# Fitting a nanobody to a helical surface of valyl-tRNA synthetase

This site on Pseudomonas valyl-tRNA synthetase mixes methionines and aromatic rings with amides and charged groups. A binder must cover the oily parts while replacing the hydrogen bonds that polar groups lose when water is displaced.

Target sequence: MRNIRIALISFGVAGLAMSAQARELMPNDRYMCSWGAGTAARAQELKLAGVSLYAARQKIHSYKFSKSWMRMMAMGITEQTYDSPTRFKPEAVRQSFYNDCVKYKLARK

Starting nanobody: QVQLVESGGGLVQAEGSLRLSCLVSGDSLDFYNMGWYRQAPGKQREFVARIGLFGITNYADSVRGRFTISKDNSKKTLYLQMGSLQPEDTAVYYCRLSYYGDYWGQGTQVTVSS

Structure prediction before any mutation:
């Protein structure tokens, strides 16, 4: 409800059918998106280095993650990254993943 | 132990539609890379559609624009909506999850008659 004065001043007529307030990404979702983006960048590094998807999956399977959702997400991210035909630099993949993650989390409310 | 239960296959006329379902035992579907594959008689299993984290989808060229993959977390179900079906789409369709390797169900038969 921030800026009610702005919305009301133009009435009759706000061309703003703002059915929803501007949404903020929750801190937990920011962490997951940032962590996931880092994981996507690492998966892209492996892909560009010629590491097979099978070998990358074995590394994830054997790694000790601190939280149960991390292994599942890392497996999915790695497969998704290898499935893409693109060979963008890992940092471009990090940024694209983060942006897509944020858009997805905001849309799921 | 994740379990997959596929359903929704059957016989349909060309240009018809079917929706396949895959019921997944487990927690949220948002953490899985999931997909559909198919195998026609005498052919190797081929990729059909995939839905990754955050709902990012990818399709085989042969089905792009005709098939839609989706998921419903409240029902723990992965879907494949198949439209404009052609005889070449006749196959056994398999649901797949990425979580512990290549986990496959028994498949569901789709037969498209001309």
């Amino acid at each position: 409800m921030r800026n009610i004065r702005i919305a009301l001043i133009s009435f009759g007529v706000a061309g703003l059918a703002m059915s929803a307030q501007a949404r903020e990404l929750m801190p937990n979702d920011r962490y997951m998106c940032s962590w996931g983006a880092g994981t996507a960048a690492r998966a892209q590094e492996l892909k560009l280095a010629g590491v097979s998807l099978y070998a990358a999956r074995q590394k994830i399977h054997s790694y000790k993650f601190s939280k149960s959702w991390m292994r599942m997400m890392a497996m999915g991210i790695t497969e998704q990254t290898y499935d893409s035909p693109t060979r963008f630099k890992p940092e471009a993949v990090r940024q694209s993943f983060y942006n897509d993650c944020v858009k997805y989390k905001l849309a799921r409310k | 132990q994740v379990q997959l239960v596929e359903s929704g296959g059957g016989l349909v006329q060309a240009e018809g539609s079917l929706r396949l379902s895959c019921l997944v035992s487990g927690d949220s579907l948002d953490f899985y890379n999931m997909g559909w594959y198919r195998q026609a008689p005498g052919k190797q299993r081929e990729f059909v559609a995939r839905i990754g984290l955050f709902g990012i989808t990818n399709y085989a060229d042969s089905v792009r624009g005709r098939f839609t993959i989706s998921k419903d977390n409240s029902k723990k179900t992965l879907y494949l909506q198949m439209g404009s079906l052609q005889p070449e789409d006749t196959a056994v369709y398999y649901c797949r999850l990425s979580y512990y390797g290549d986990y496959w169900g028994q498949g569901t038969q789709v037969t498209v008659s001309s």

Every structure here is computed rather than measured, and so is every effect, which comes from comparing modelled interfaces. Numbering is sequential along each chain, with no antibody scheme. Each mutant is made from the running best, initially the starting nanobody, and compared with it.

## 1. F54Y and G101W

The predicted effect of F54Y with G101W is negative. Binder F54, in CDR2, originally rests against target F97, C101 and Y104, while G101, in CDR3, has no lasting contact. The mutant cannot be placed reliably, so either the added hydroxyl or the bulky indole could be responsible. Neither is kept.

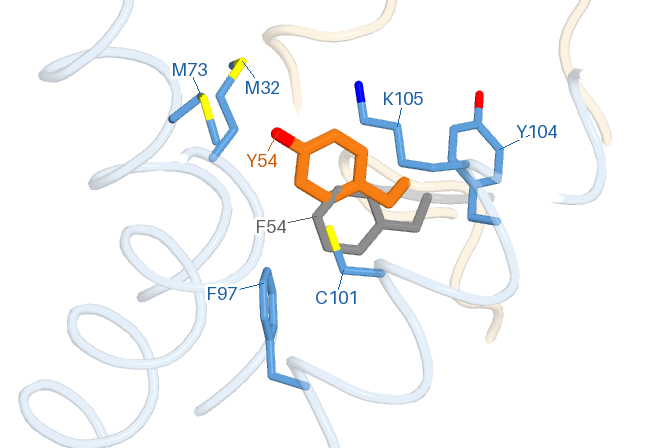
F54Y near target F97, C101 and Y104, with the old side chain gray, the new one orange and target residues blue. Dashes in these pictures mark polar contacts in a single prediction; the text follows the consensus of the predictions, so the two can differ.

## 2. D30G and I56L

Together, D30G and I56L are computed to be unfavorable. Binder D30, in CDR1, hydrogen-bonds to target Y104 and forms a salt bridge with target R108, while binder I56 grazes target Q80. Glycine removes the carboxylate, but with two changes and an uncertain pose, the cause stays open.

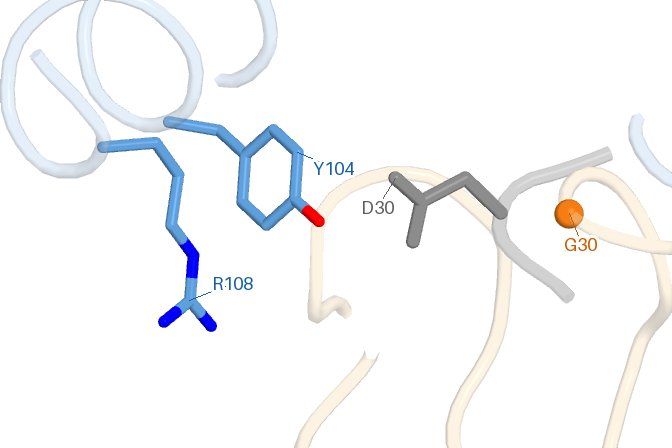
D30G beside target Y104 and R108.

## 3. R50K and F54E

Combining R50K and F54E has a negative predicted effect. Binder R50, in CDR2, forms a salt bridge with target D83, and lysine retains that charge. Glutamate at 54 brings an acid toward a hydrophobic patch, a plausible penalty, although no dependable pose emerges to confirm it.

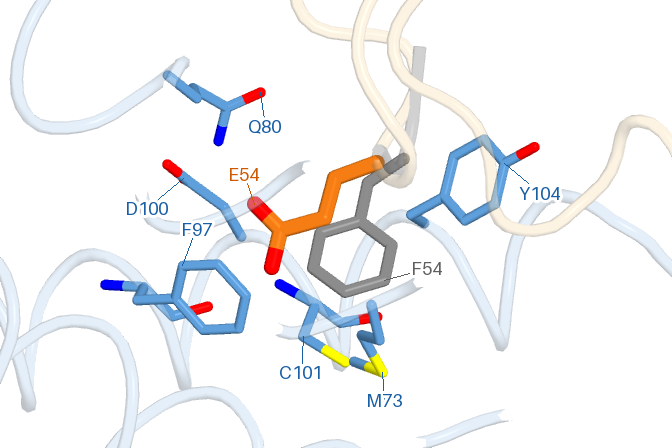
F54E laid onto the earlier pose, among target F97, D100, C101 and Y104.

## 4. R50A and S98D

R50A with S98D is computed to be unfavorable. Alanine cannot pair with target D83, and binder S98, which skims target M75 and G76 from CDR3, becomes an acid near target E79. Repulsion may contribute, but the mutant's position is unresolved.

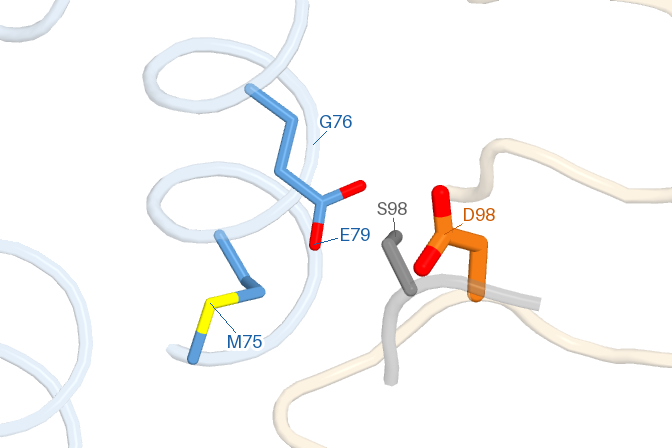
S98D near target M75, G76 and E79.

## 5. G52I and F54Y

For G52I with F54Y, the predicted effect is negative. Binder G52 lightly touches target Q80; where the branched isoleucine would sit is unclear, because the mutant has no trustworthy pose. Both mutants carrying Y54 have fared poorly, hinting that its hydroxyl is unwelcome, though neither isolates it.

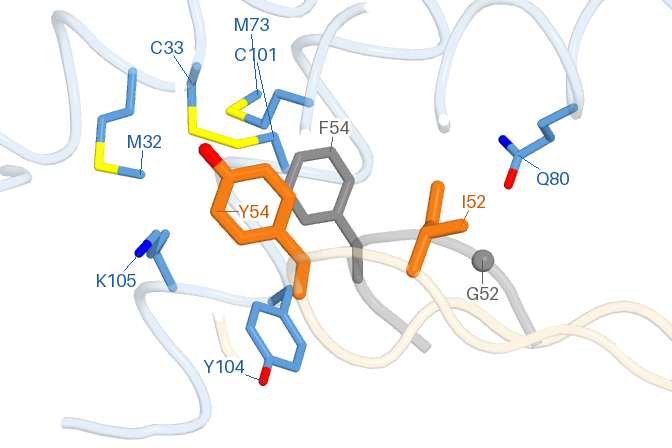
F54Y and G52I with target M73, Q80, C101 and Y104.

## 6. D30E and R96Q

D30E and R96Q are computed to be about neutral together. The longer acid at 30 leaves target Y104 and R108 for a salt bridge with target K105. In CDR3, binder Q96 loses arginine's bridge to target E79. The original charge pairs therefore seem replaceable, but the changes are not carried forward.

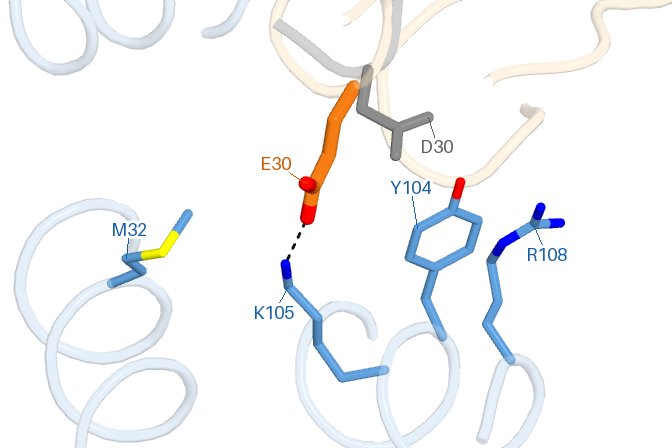
D30E among target Y104, K105 and R108.

## 7. N33S

N33S has little predicted effect. In CDR1, serine still lies against target G76 but loses asparagine's hydrogen bond to target E79. That bond may be worth little more than the bonds to water it replaces. The starting nanobody remains the running best.

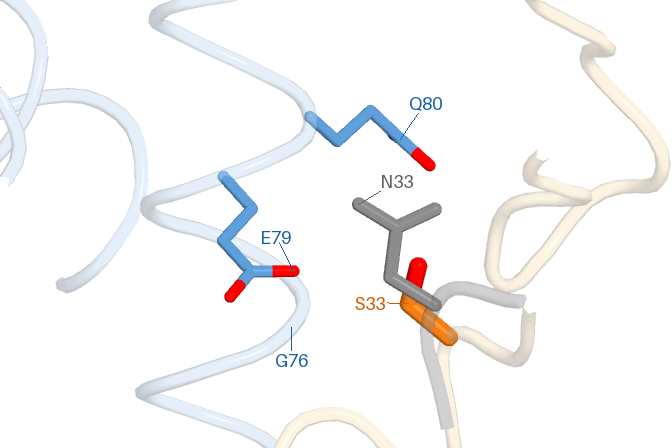
N33S beside target G76, E79 and Q80.

## 8. R50N

The predicted effect of R50N is positive. The salt bridge to target D83 gives way to an amide that sits against target Q80 and hydrogen-bonds to its side chain and backbone. Amides both donate and accept hydrogen bonds, which makes them natural partners.

The pose also shifts. Binder N33 moves from packing on target G76 to meeting target Q80 and D83, and framework F47 reaches target D83. Binder D30 loses target R108, and binder Y32 loses target M72. The shorter side chain probably allows a better overall seating, and this mutant becomes the running best.

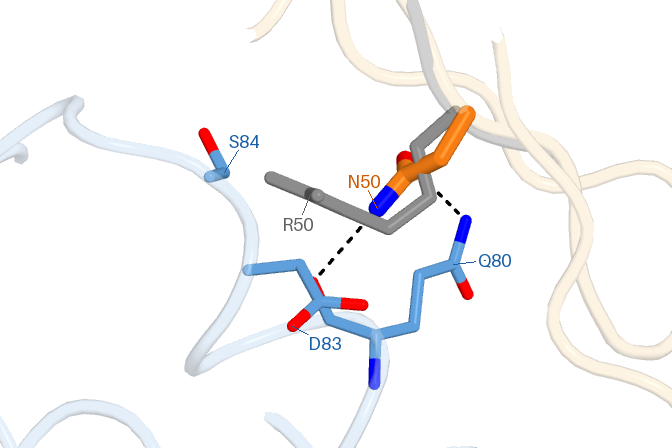
R50N with target Q80, D83 and S84, the old binder laid onto the new pose.

## 9. F54D

F54D is computed to be strongly unfavorable. In the shifted pose, binder F54 nestles among target M32, M73, F97, C101, Y104 and K105; with aspartate, no convincing complex forms. This single change suggests that the ring is an anchor, which a short acid that is costly to bury cannot replace. F54 stays.

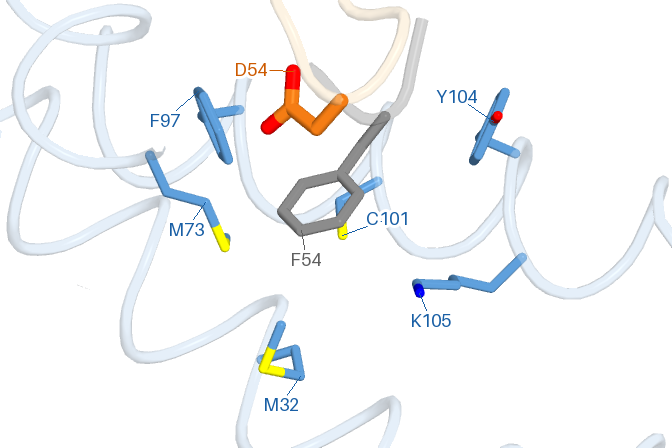
F54D laid onto the earlier pose, among target M32, M73, F97, C101, Y104 and K105.

## 10. G52F and S98R

G52F with S98R is computed to be favorable. Binder F52 covers target G76, I77 and Q80, where glycine offered almost nothing. Binder R98 trades serine's hydrogen bond to target E79 for packing along target E79 and D83 and a salt bridge to the latter, despite the positive charge of target R57 nearby.

Framework R64 also reaches target F88, while binder N33 loses its bond to target D83 and binder L53 leaves target I77. Either change could supply the gain, and both enter the running best.

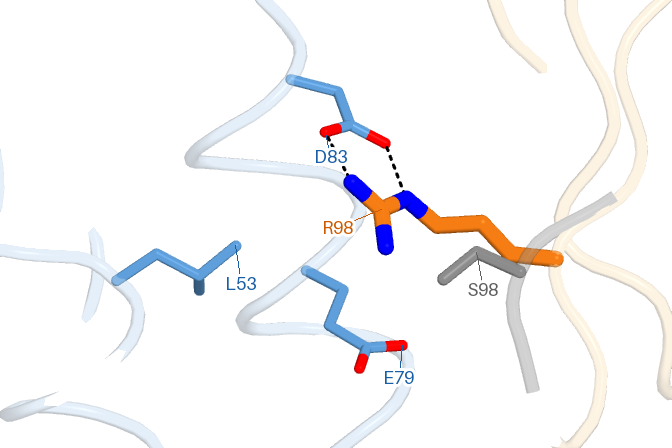
S98R beside target L53, E79 and D83.

## 11. F52G and Y99F

Pairing the reversal F52G with Y99F gives a positive predicted effect. Binder Y99 had no persistent contact, whereas F99, lacking the hydroxyl, settles on target M72 and G76. With the ring at 52 gone, binder L53 regains target I77.

The area around target G76 may be better covered from CDR3, though the changes are not separated. The running best now carries R50N, S98R and Y99F, so a change that arrived in a favorable pair has proved dispensable.

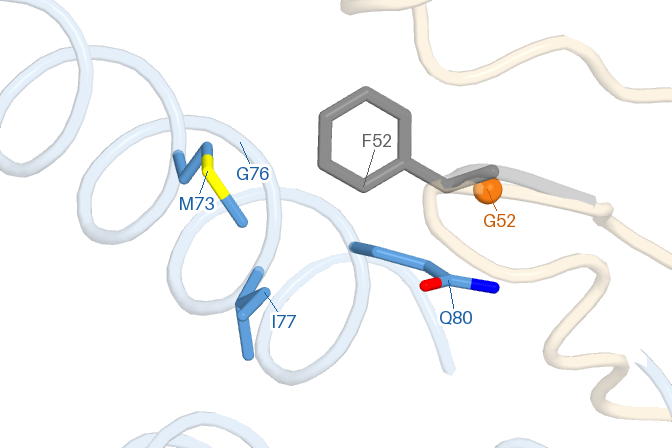
F52G near target M73, G76, I77 and Q80.

## 12. F54W and R98M

The predicted effect of F54W with R98M is roughly neutral. Tryptophan keeps phenylalanine's partners and adds target M32. Methionine lies along target E79 and D83, giving up both the salt bridge and the like charge near target R57, while binder Y37 gains a hydrogen bond to target D83. Gains and losses may cancel, and neither change is adopted.

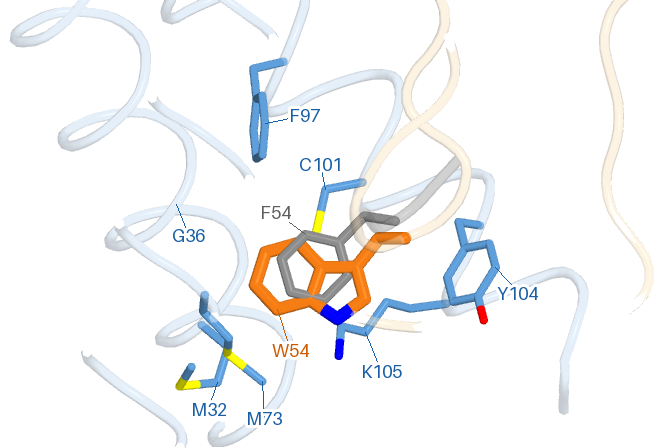
F54W among target M32, M73, F97, C101, Y104 and K105.

## 13. D30E and R98Y

D30E with R98Y is computed to be unfavorable. In this pose, neither acid at binder position 30 holds a contact. Binder Y98 replaces the salt bridge to target D83 with a hydrogen bond, and binder Y37 bonds there too. The contacts make position 98 the likelier cause, without isolating it.

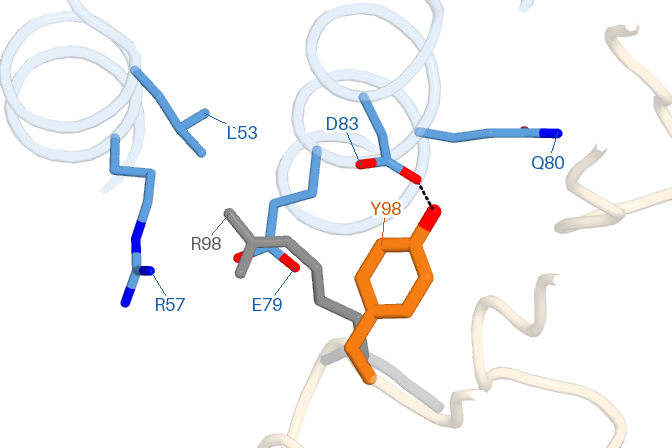
R98Y near target R57, E79 and D83.

## 14. Y100G

Y100G makes essentially no predicted difference. Binder Y100 leans on target M75, and glycine gives up that contact. A large side chain can evidently touch the target while adding little. The running best retains Y100.

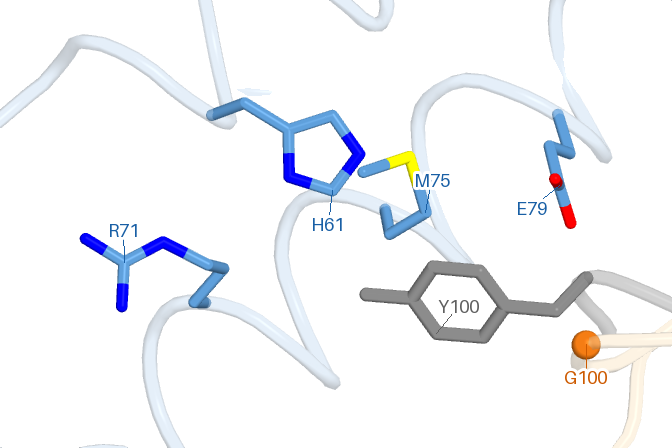
Y100G with target H61, R71, M75 and E79.

## 15. R98Y and G101R

R98Y combined with G101R is computed to be about neutral. Binder Y98 loses the salt bridge but lies against target E79 and D83, hydrogen-bonding to the latter, as does binder Y37. Binder F99 adds target M75, while R101, like the glycine before it, finds no stable partner. The running best is unchanged.

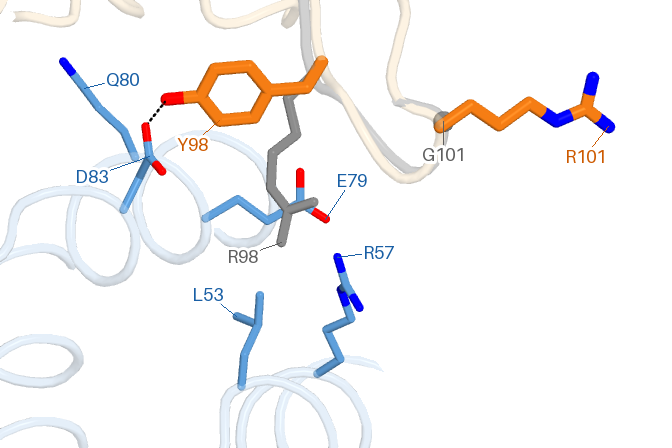
R98Y and G101R with target R57, E79, Q80 and D83.

## 16. R98Y

On its own, R98Y has a negative predicted effect. Binder Y98, Y37 and N50 all hydrogen-bond to target D83, but the salt bridge disappears. Binder F31, N33 and L53 also lose their packing against target M73, Q80 and I77, respectively.

Lost charge is an incomplete explanation, since methionine was tolerated alongside F54W. The rigid ring may instead disturb neighboring packing. G101R appears to offset the cost in mutant 15, though no direct contact explains how. R98 stays.

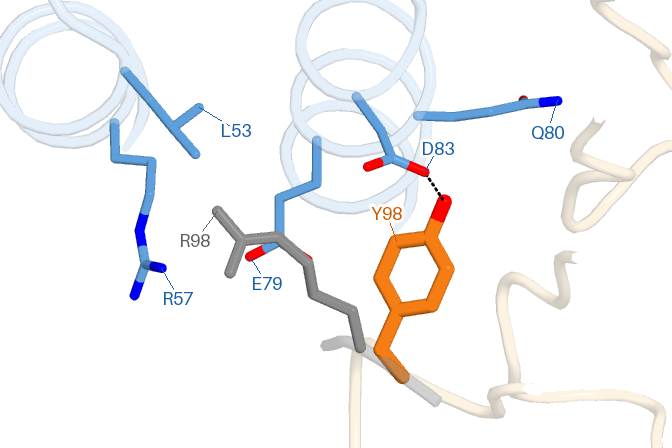
R98Y among target L53, R57, E79, Q80 and D83.

## 17. G55N and T57S

With G55N and T57S, both in CDR2, the predicted effect is negligible. Binder N55 rests on target Y104, which glycine only brushed, and binder position 57 remains at the fringe of target Q80. Binder F31 and L53 lose target M73 and I77, respectively, perhaps cancelling the gain. Neither change is kept.

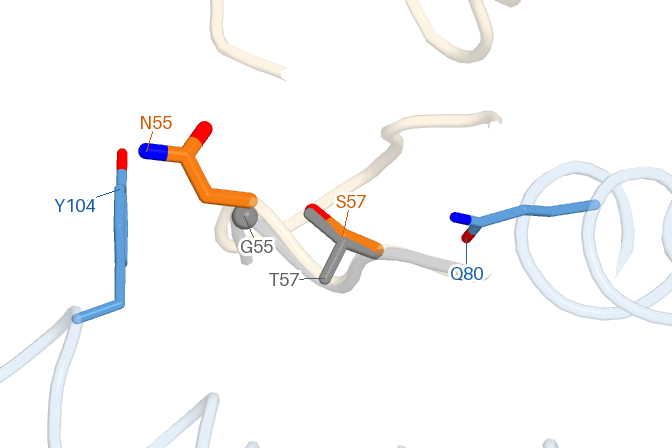
G55N and T57S beside target Q80 and Y104.

## 18. F31L and R98G

F31L with R98G is computed to be unfavorable. Binder F31 covers target M72 and M73, which leucine fails to hold, and G98 gives up the bridge to target D83. Binder N33 and the backbone of F99 gain hydrogen bonds to target E79, and F99 reaches target M75, but these apparently do not compensate. Either change could carry the cost.

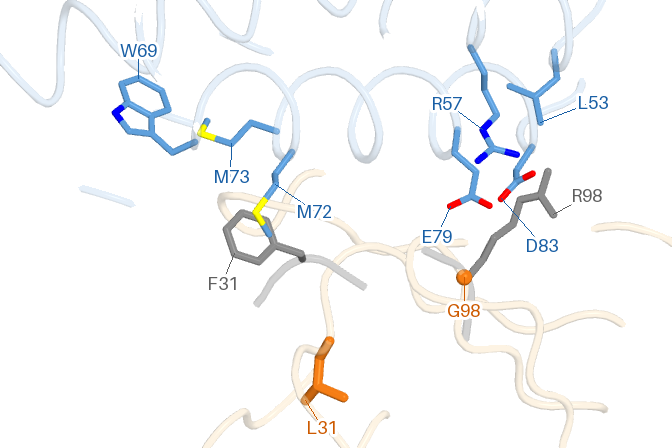
R98G and F31L with target M72, M73, E79 and D83.

## What the target wants from a binder

The best design overall is mutant 11, carrying R50N, S98R and Y99F. Relative to the start, its predicted effect is strongly positive, and its interface is modelled with confidence.

Final sequence: QVQLVESGGGLVQAEGSLRLSCLVSGDSLDFYNMGWYRQAPGKQREFVANIGLFGITNYADSVRGRFTISKDNSKKTLYLQMGSLQPEDTAVYYCRLRFYGDYWGQGTQVTVSS

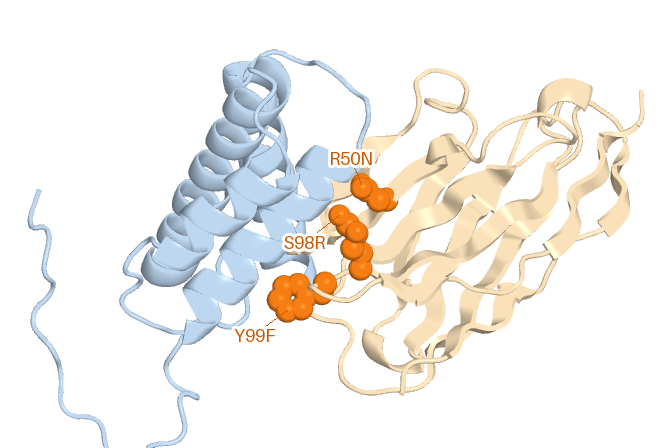
The final complex, with the target pale blue, the binder pale orange and the side chains that differ from the start as orange spheres.

The predictions favor nonpolar cover for the target's oily surface. The clearest case is a hydrophobic aromatic ring at binder position 54, against target M73, F97, C101 and Y104; phenylalanine serves, and tryptophan is tolerated in one pairing. Binder F31, L53 and F99 extend that cover across target M72, M73, G76 and I77, while glycine suffices at 52.

On the polar side, they favor a short amide at binder position 50 to pair with target Q80, the only gain traced to a single change. At 98, they lean toward a long, flexible side chain, with arginine joining binder R96 at target D83. Binder Y100 appears dispensable.

Above all, the predictions argue against an acid at 54. Tyrosine at 98 is unfavorable alone, while tyrosine at 54, leucine at 31 and aspartate or glycine at 98 are suspect only from paired changes. Extra hydrogen bonds are no assurance of better predicted binding when they come at the expense of hydrophobic packing.